A nanobody against the allosteric domain of Deinococcus LeuA

A helical surface that mixes charged and nonpolar side chains poses a double problem: a binder must shield the nonpolar ones from water without leaving the charged ones buried and unpaired. The surface here belongs to a protein from an unclassified Deinococcus that contains the allosteric (dimerisation) domain of 2-isopropylmalate synthase, LeuA. The binder is a nanobody with three binding loops, CDR1 to CDR3.

Target sequence: MRDPWSDDVRQRLEVLVRFGCEVRYSTDPDRDTTTPYSVEIYYGGERIAFEQEGDINTAAAFAYINAVARLRDLGLLISAE

Starting nanobody: QVQLQESGGGLVQAGGSLRLSCAASAALSDLNDHGWYRQAPGKERAAAAAAIGKTDETAADSVKGRFTISRDNAKNTVYLQMNSLKPEDTAVYYCAAGFLTFGGRFYWGQGTQVTVSS

Co-folded model of the target and the binder:
């Protein structure tokens, strides 16, 4: 298995990637052990979401929700209507 | 078009509880992802709780054990139960719901203010 994502998380991140986002993730053993996982989402070279949690899929779910909200705020993603 | 309307915010003393509601104008059973995020003036938006597809409901570490996300499909409503509130929880709380696919839809509420006094 090449990525750490659950099926649901993977699907949502893939949509963001096709929208033009880049997803980065890491585990850092030198960080606080309570939130060793981080997920970042970039659009146009800017970081639009950054989450650190004790579970990689939790971090990704939060990053996804925040990225969608940020893209809306930037006028890049609006309601379908 | 789905509209989301938050309610249940207000002024509460530290240690108190609030339940936020997020009413949807259409059936929530078609909206597989939902979550709550919050923003205080001058701070970055932060996720508080989310449920994504079949993933169990989860909460941010800063509110874990205090906040619980849930939904009632019969009422087309998503809830955020907030217990043991602290002044640092003061923010505008927004709900979001949708299913972002190719051509998918995602919707956001207008926000409800929560103010926690010491």
């Amino acid at each position: 298995m090449r990525d750490p994502w659950s099926d649901d998380v993977r699907q949502r991140l893939e949509v963001l990637v096709r929208f033009g986002c880049e997803v980065r993730y890491s585990t850092d053993p030198d960080r606080d052990t309570t939130t060793p996982y981080s997920v970042e989402i970039y659009y146009g070279g800017e970081r639009i979401a950054f989450e650190q949690e004790g579970d990689i899929n939790t971090a990704a779910a939060f990053a996804y929700i925040n990225a969608v909200a940020r893209l809306r705020d930037l006028g890049l993603l609006i309601s379908a209507e | 078009q789905v509209q989301l309307q938050e309610s249940g915010g207000g002024l509460v003393q530290a240690g108190g509880s609030l339940r936020l509601s997020c009413a949807a104008s259409a059936a929530l059973s078609d909206l597989n992802d939902h979550g709550w995020y919050r923003q205080a003036p001058g701070k970055e938006r932060a996720a508080a709780a989310a449920a994504i597809g079949k993933t169990d409901e989860t909460a941010a570490d800063s509110v874990k054990g205090r906040f619980t996300i849930s939904r009632d499909n019969a009422k087309n409503t998503v809830y955020l139960q907030m217990n043991s509130l602290k002044p640092e929880d003061t923010a505008v709380y927004y709900c979001a719901a949708g299913f972002l696919t190719f051509g998918g839809r995602f919707y956001w509420g207008q926000g409800t203010q929560v103010t926690v006094s010491s």

All structures are predicted, and every effect comes from comparing computed interfaces, not from measurement. Residues are numbered sequentially along each chain, without an antibody numbering scheme. Each candidate changes the binder and is compared with the reference, the best design so far.

With aspartate 33 to asparagine in CDR1 and isoleucine 52 to aspartate in CDR2, predicted affinity falls. In the reference, Asp33 forms a salt bridge with target Arg12 and a hydrogen bond with target Tyr64, while Ile52 lies among the target's Asp8, Arg12, Ala61, Tyr64 and Ile65. The candidate cannot be placed reliably. Removing a paired charge and putting a new one near target Asp8 could each be responsible.

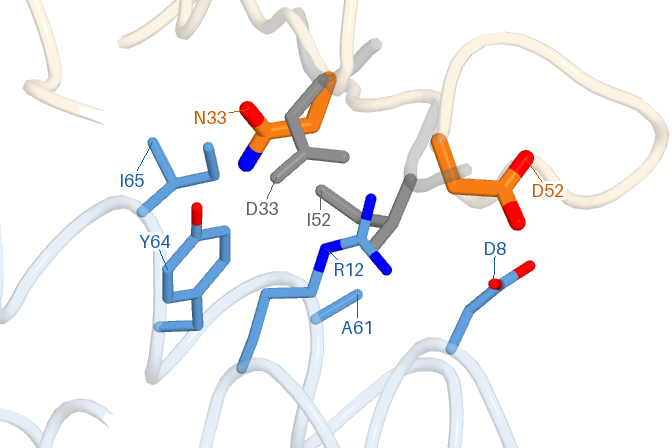
Aspartate 33 to asparagine and isoleucine 52 to aspartate, laid onto the earlier pose near target Asp8, Arg12 and Tyr64, with old side chains gray, new ones orange and target residues blue. Here and below, any dashes link polar atoms that lie close in one sampled model; the description keeps to bonds found in a majority of the models.

It would seem that aspartate 33 to glutamate, alone, leaves predicted affinity lower. The charge that pairs with target Arg12 survives, but on a longer side chain, and again no dependable pose emerges. In this version of the binder, the right charge is apparently not enough.

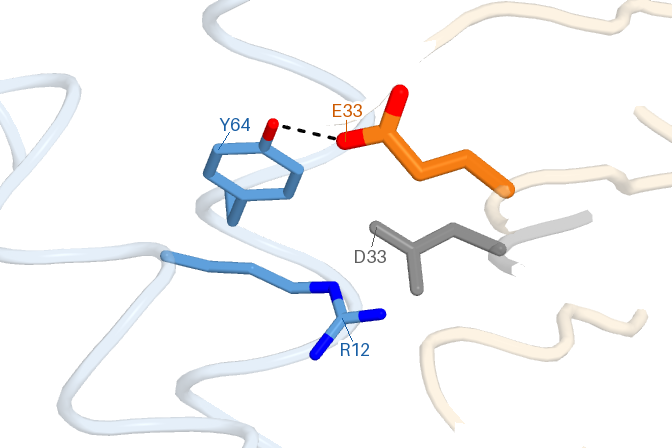
Aspartate 33 to glutamate, with target Arg12 and Tyr64.

Arginine 105 to serine, in CDR3, is expected to raise affinity. The arginine has no stable partner, the serine only grazes target Arg72, and binder Phe102 loses its contact with target Arg18. The benefit may therefore come from removing a bulky positive group near Arg72. This candidate becomes the reference.

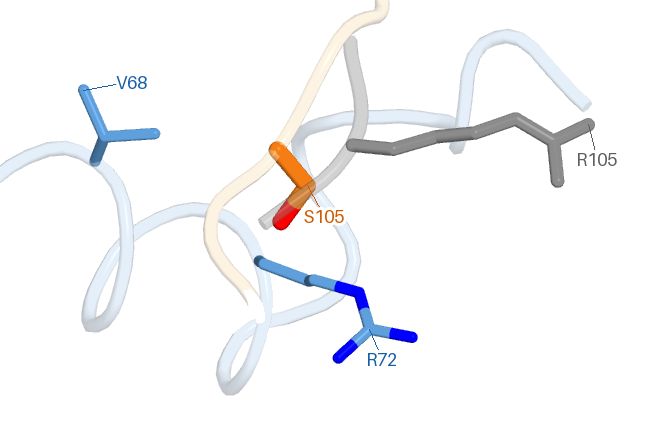
Arginine 105 to serine, with the old binder laid onto the new pose beside target Val68 and Arg72.

If serine 105 to aspartate and tyrosine 107 to glutamine are introduced in CDR3, the predicted verdict is little change. Asp105 gains a salt bridge with target Arg72, position 107 stays peripheral, and binder Leu100 loses touch with target Tyr64. A surface salt bridge often barely repays the cost of displacing water, which may apply here. Neither change is kept.

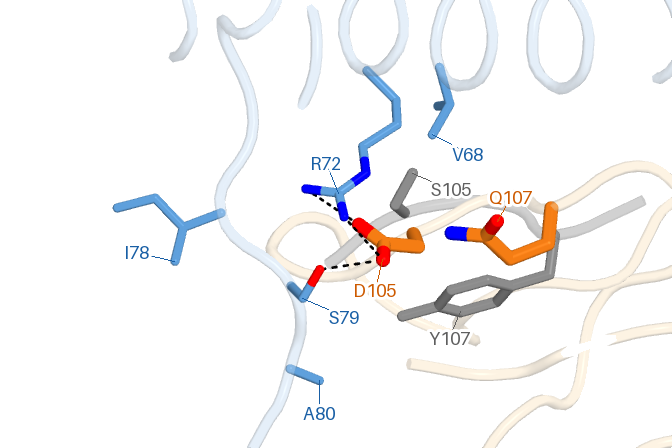
Serine 105 to aspartate and tyrosine 107 to glutamine, near target Val68, Arg72 and Ala80.

The variant with histidine 34 to valine in CDR1 and aspartate 56 to phenylalanine in CDR2 shows far better predicted binding. Asp56 sits close to the like charge of target Asp8, whereas Phe56 rests against the target's Val9, Asn57 and Ala61. New hydrogen bonds join binder Thr55 to target Asp8 and binder Tyr37 to target Asn66. Position 34 only brushes target Ile65 either way. Trading repulsion for nonpolar contact is a plausible explanation, although the two changes are not separated. Both enter the reference.

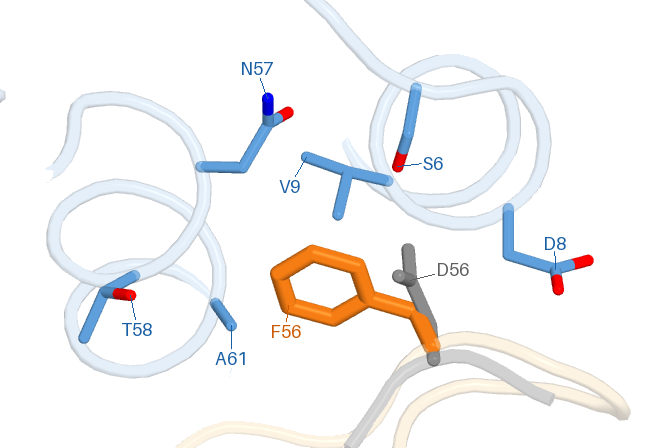
Aspartate 56 to phenylalanine, with target Asp8, Val9, Asn57 and Ala61.

With phenylalanine 56 to glutamine and serine 105 to isoleucine, the complex is likely to be far looser than the reference. Gln56 hydrogen-bonds to target Ser6 and still meets Val9, but gives up Asn57 and Ala61. Ile105 adds bulk against target Arg72, Ile78 and Ser79. A polar amide may be a poor substitute for the ring, or the isoleucine may crowd its neighbours; the reference stands.

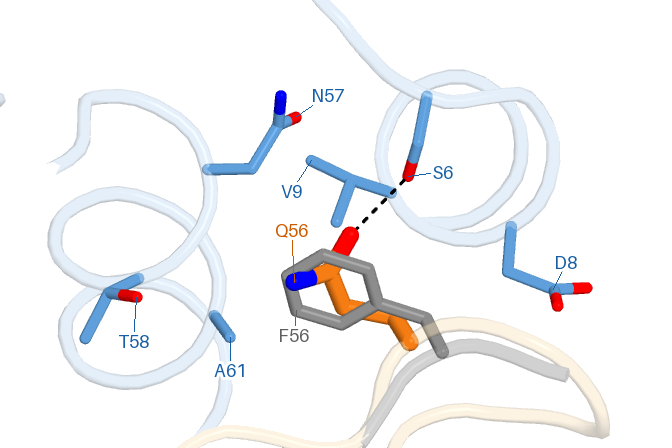
Phenylalanine 56 to glutamine, with target Ser6, Val9, Asn57 and Ala61.

With aspartate 33 to glycine and isoleucine 52 to proline, modelled affinity falls sharply. No reliable arrangement of the two proteins is found. Glycine has no side chain to offer target Arg12 or Tyr64, and proline both shortens the nonpolar contact and constrains the CDR2 backbone. Either could undo this central patch.

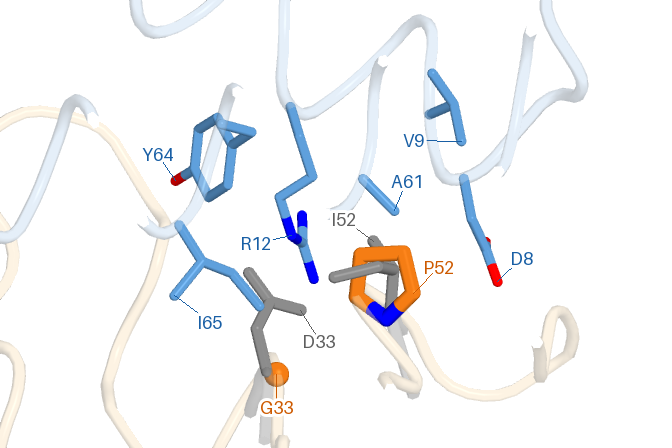
Aspartate 33 to glycine and isoleucine 52 to proline, near target Arg12, Tyr64 and Ile65.

It would seem that glycine 104 to isoleucine and phenylalanine 106 to leucine, both in CDR3, leave predicted affinity about where it was. Ile104 reaches target Val68 and Leu77, giving the position substantial contact. Leu106 preserves the backbone hydrogen bond to target Arg72 but no longer covers Val68. Gain and loss may cancel, and the pair is set aside.

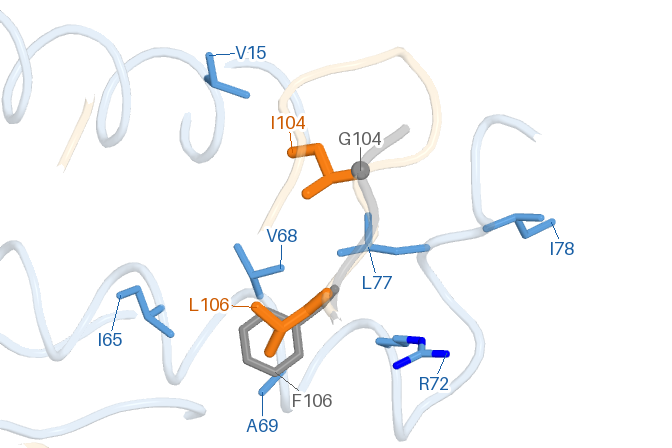
Glycine 104 to isoleucine and phenylalanine 106 to leucine, with target Val68, Arg72 and Leu77.

Glycine 98 to valine together with glycine 104 to isoleucine is expected to raise affinity. Val98, also in CDR3, meets target Val68 where the glycine has no lasting contact. With binder Phe106 still present, Ile104 now settles among the target's Val15, Phe19, Val68 and Leu77. Replacing these glycines probably buries more nonpolar surface and may also stiffen the loop. Both changes pass into the reference.

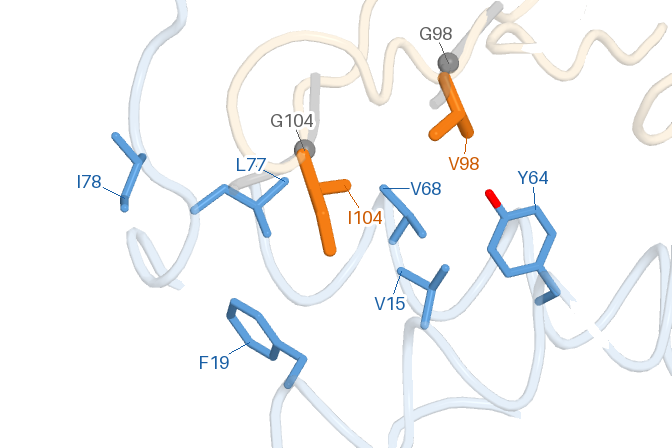
Glycine 98 to valine and glycine 104 to isoleucine, with target Val15, Phe19, Val68 and Leu77.

If lysine 54 to glutamate and glutamate 57 to threonine are introduced in CDR2, the computed verdict is essentially no change. Position 54 loses its backbone hydrogen bond to target Asp8, and position 57 stays clear of the target. Even a charge reversal is tolerated, suggesting that these side chains mostly face water. The reference is retained.

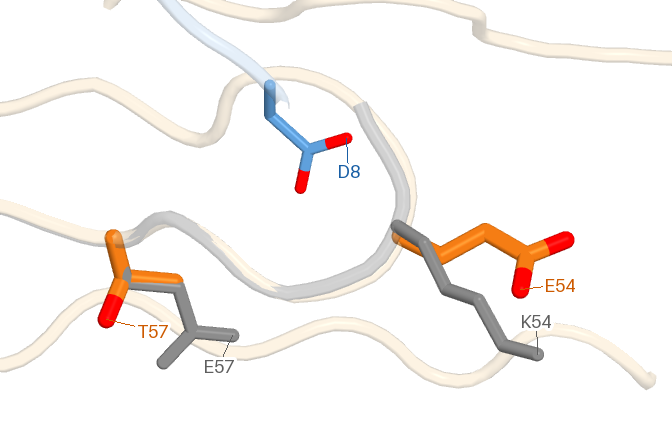
Lysine 54 to glutamate and glutamate 57 to threonine, near target Asp8.

The variant with leucine 31 to aspartate in CDR1 and isoleucine 104 to leucine shows much the same predicted binding. Position 31 only skims target Arg12, and its new charge forms no salt bridge. Leu104 keeps target Phe19, Val68 and Leu77, while binder Leu100 takes over the contact with Val15. The patch appears to accept either isomer, and Ile104 stays.

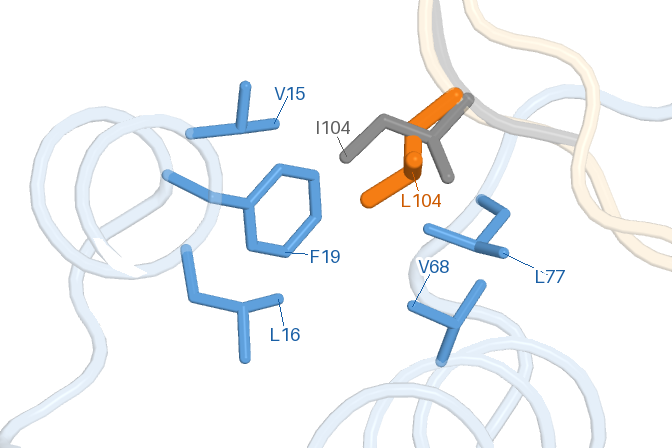
Isoleucine 104 to leucine, with target Val15, Phe19, Val68 and Leu77.

With threonine 55 to tyrosine and leucine 100 to glutamine, the complex is likely to be about as tight as the reference. Tyr55 holds target Asp8 through the backbone only, and Gln100 in CDR3 rests more lightly on target Arg12 than the leucine does. Binder Ile104 loses some contact as Phe106 gains some. The contacts do not explain why the losses cost so little. Neither change is adopted.

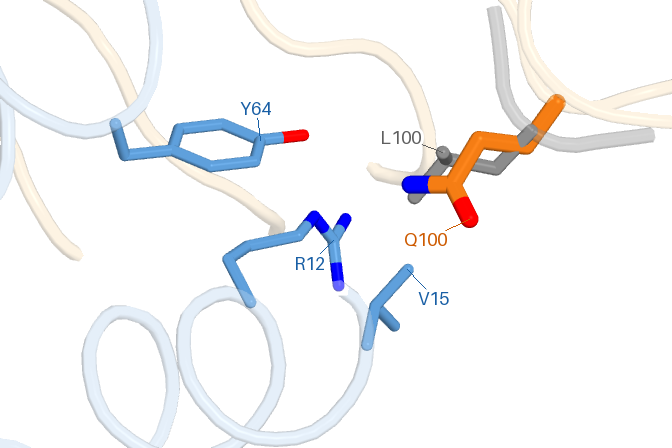
Leucine 100 to glutamine, with target Arg12, Val15 and Tyr64.

With leucine 31 to tyrosine and aspartate 33 to glutamate, predicted affinity holds steady. Tyr31 remains at the margin. Glu33 keeps the salt bridge to target Arg12 and the hydrogen bond to Tyr64, and also touches Ile65. The same glutamate was unfavorable earlier, so the intervening changes, or Tyr31, may help accommodate its length. Asp33 remains in the reference.

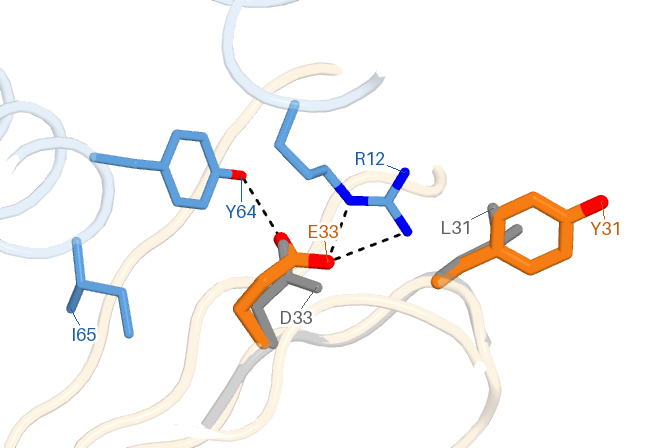
Leucine 31 to tyrosine and aspartate 33 to glutamate, with target Arg12, Tyr64 and Ile65.

It would seem that isoleucine 52 to phenylalanine and phenylalanine 106 to tyrosine leave predicted affinity lower. Phe52 keeps most of the isoleucine's neighbours but loses target Asp8, as do the backbone hydrogen bonds from binder Lys54 and Thr55. Tyr106 loses the backbone hydrogen bond to target Arg72. Larger side chains may push the loops out of register, though the blame cannot be divided.

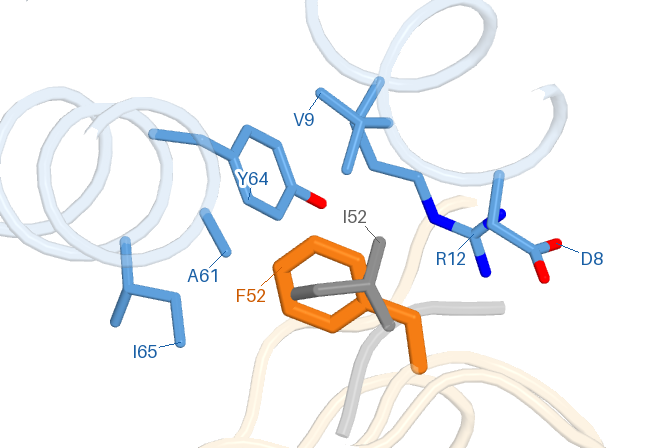
Isoleucine 52 to phenylalanine, with target Asp8, Arg12, Tyr64 and Ile65.

Threonine 55 to tyrosine with phenylalanine 56 to tryptophan is expected to leave affinity intact. Tyr55 drifts out of contact, and the loop's backbone hydrogen bonds to target Asp8 are lost. Trp56 covers the same target residues as the phenylalanine and adds a hydrogen bond to Ser6, which may compensate. There seems to be room for a larger ring, but the reference is unchanged.

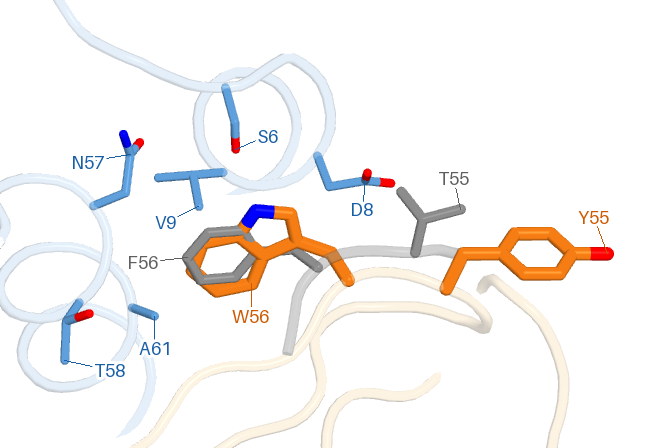
Threonine 55 to tyrosine and phenylalanine 56 to tryptophan, with target Ser6, Asp8, Val9 and Ala61.

If leucine 100 to phenylalanine and tyrosine 107 to lysine are introduced, the modelled verdict is no appreciable change. Phe100 leans on target Arg12 as the leucine does, and neither residue at 107 engages the target. Both positions appear permissive, and the changes are not carried forward.

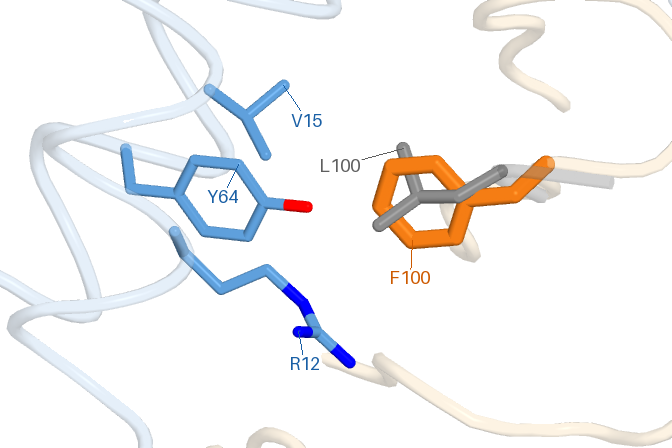
Leucine 100 to phenylalanine, with target Arg12, Val15 and Tyr64.

The variant with alanine 50 to glutamine and phenylalanine 56 to leucine, both in CDR2, shows poorer predicted binding. Gln50 hydrogen-bonds to the backbone of target Phe62 and reaches Ile65, but binder Thr58 loses Phe62 and binder Ile52 loses Arg12. Leu56 keeps only the backbone hydrogen bond to target Asp8. Crowding at 50, thinner coverage at 56, or both could be the cause.

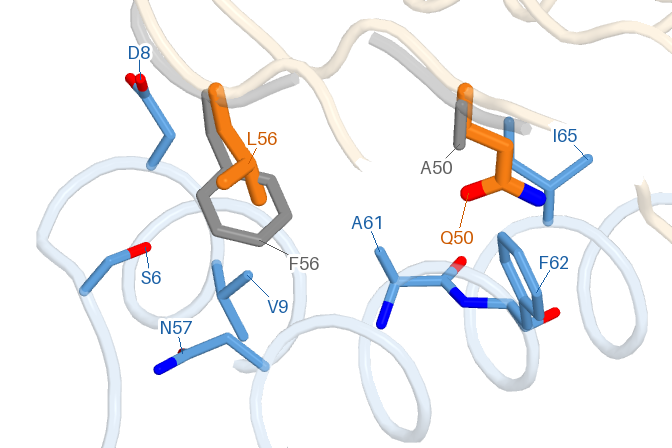
Alanine 50 to glutamine and phenylalanine 56 to leucine, with target Asp8, Val9, Phe62 and Ile65.

With aspartate 30 to leucine in CDR1 and phenylalanine 56 to leucine, the complex is likely to be little different from the reference. Leu30 gives up a backbone hydrogen bond to target Arg12, and Leu56 only skirts the surface that the ring covers. Since leucine at 56 is tolerated here, Gln50 is the likelier culprit in the previous candidate, unless Leu30 compensates in a way the contacts do not reveal. Neither change is kept.

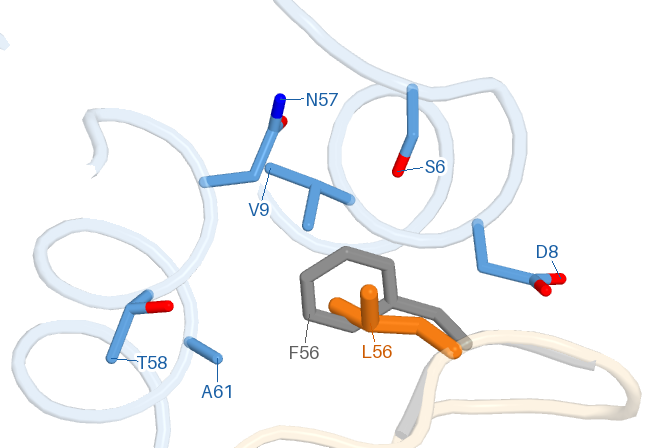
Phenylalanine 56 to leucine, with target Asp8, Val9, Asn57 and Ala61.

The best design is thus the reference carrying Val34, Phe56, Val98, Ile104 and Ser105. It is predicted to bind far better than the starting nanobody, with a confidently modelled interface.

Final nanobody: QVQLQESGGGLVQAGGSLRLSCAASAALSDLNDVGWYRQAPGKERAAAAAAIGKTFETAADSVKGRFTISRDNAKNTVYLQMNSLKPEDTAVYYCAAVFLTFGISFYWGQGTQVTVSS

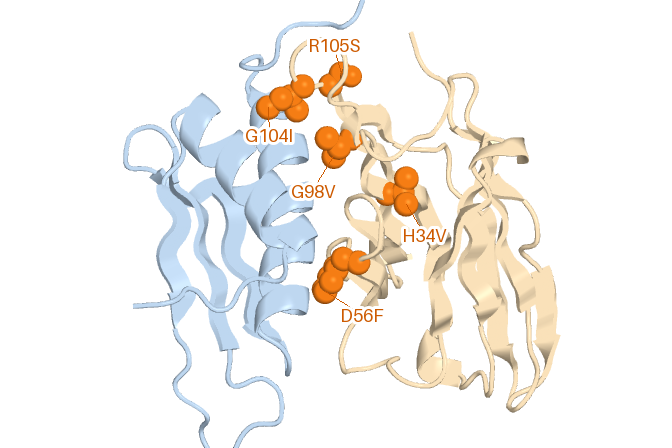
The final complex, with the target pale blue, the binder pale orange and the side chains that differ from the start as orange spheres.

At the centre of this site, the predictions favor an acid at binder position 33, most dependably aspartate, paired with target Arg12 and Tyr64. Beside it they favor isoleucine at 52 and a small residue at 50, against target Phe62. Position 56 suits a nonpolar side chain over target Val9 and Ala61, with aromatic rings giving the fullest coverage. In CDR3 they favor valine at 98 together with isoleucine or leucine at 104, covering the patch around target Phe19, Val68 and Leu77, and phenylalanine at 106 alongside. Binder positions 31, 54, 55, 57, 100 and 107 appear forgiving.

The predictions disfavor arginine at 105, near target Arg72. With less certainty, because those changes come in pairs, they also disfavor aspartate or glutamine at 56, loss of the acid at 33, added bulk at 50, and aspartate, proline or phenylalanine at 52. An extra hydrogen bond or salt bridge is no guarantee of a predicted gain, and the improvements here accompany the removal of like charges and the covering of nonpolar surface.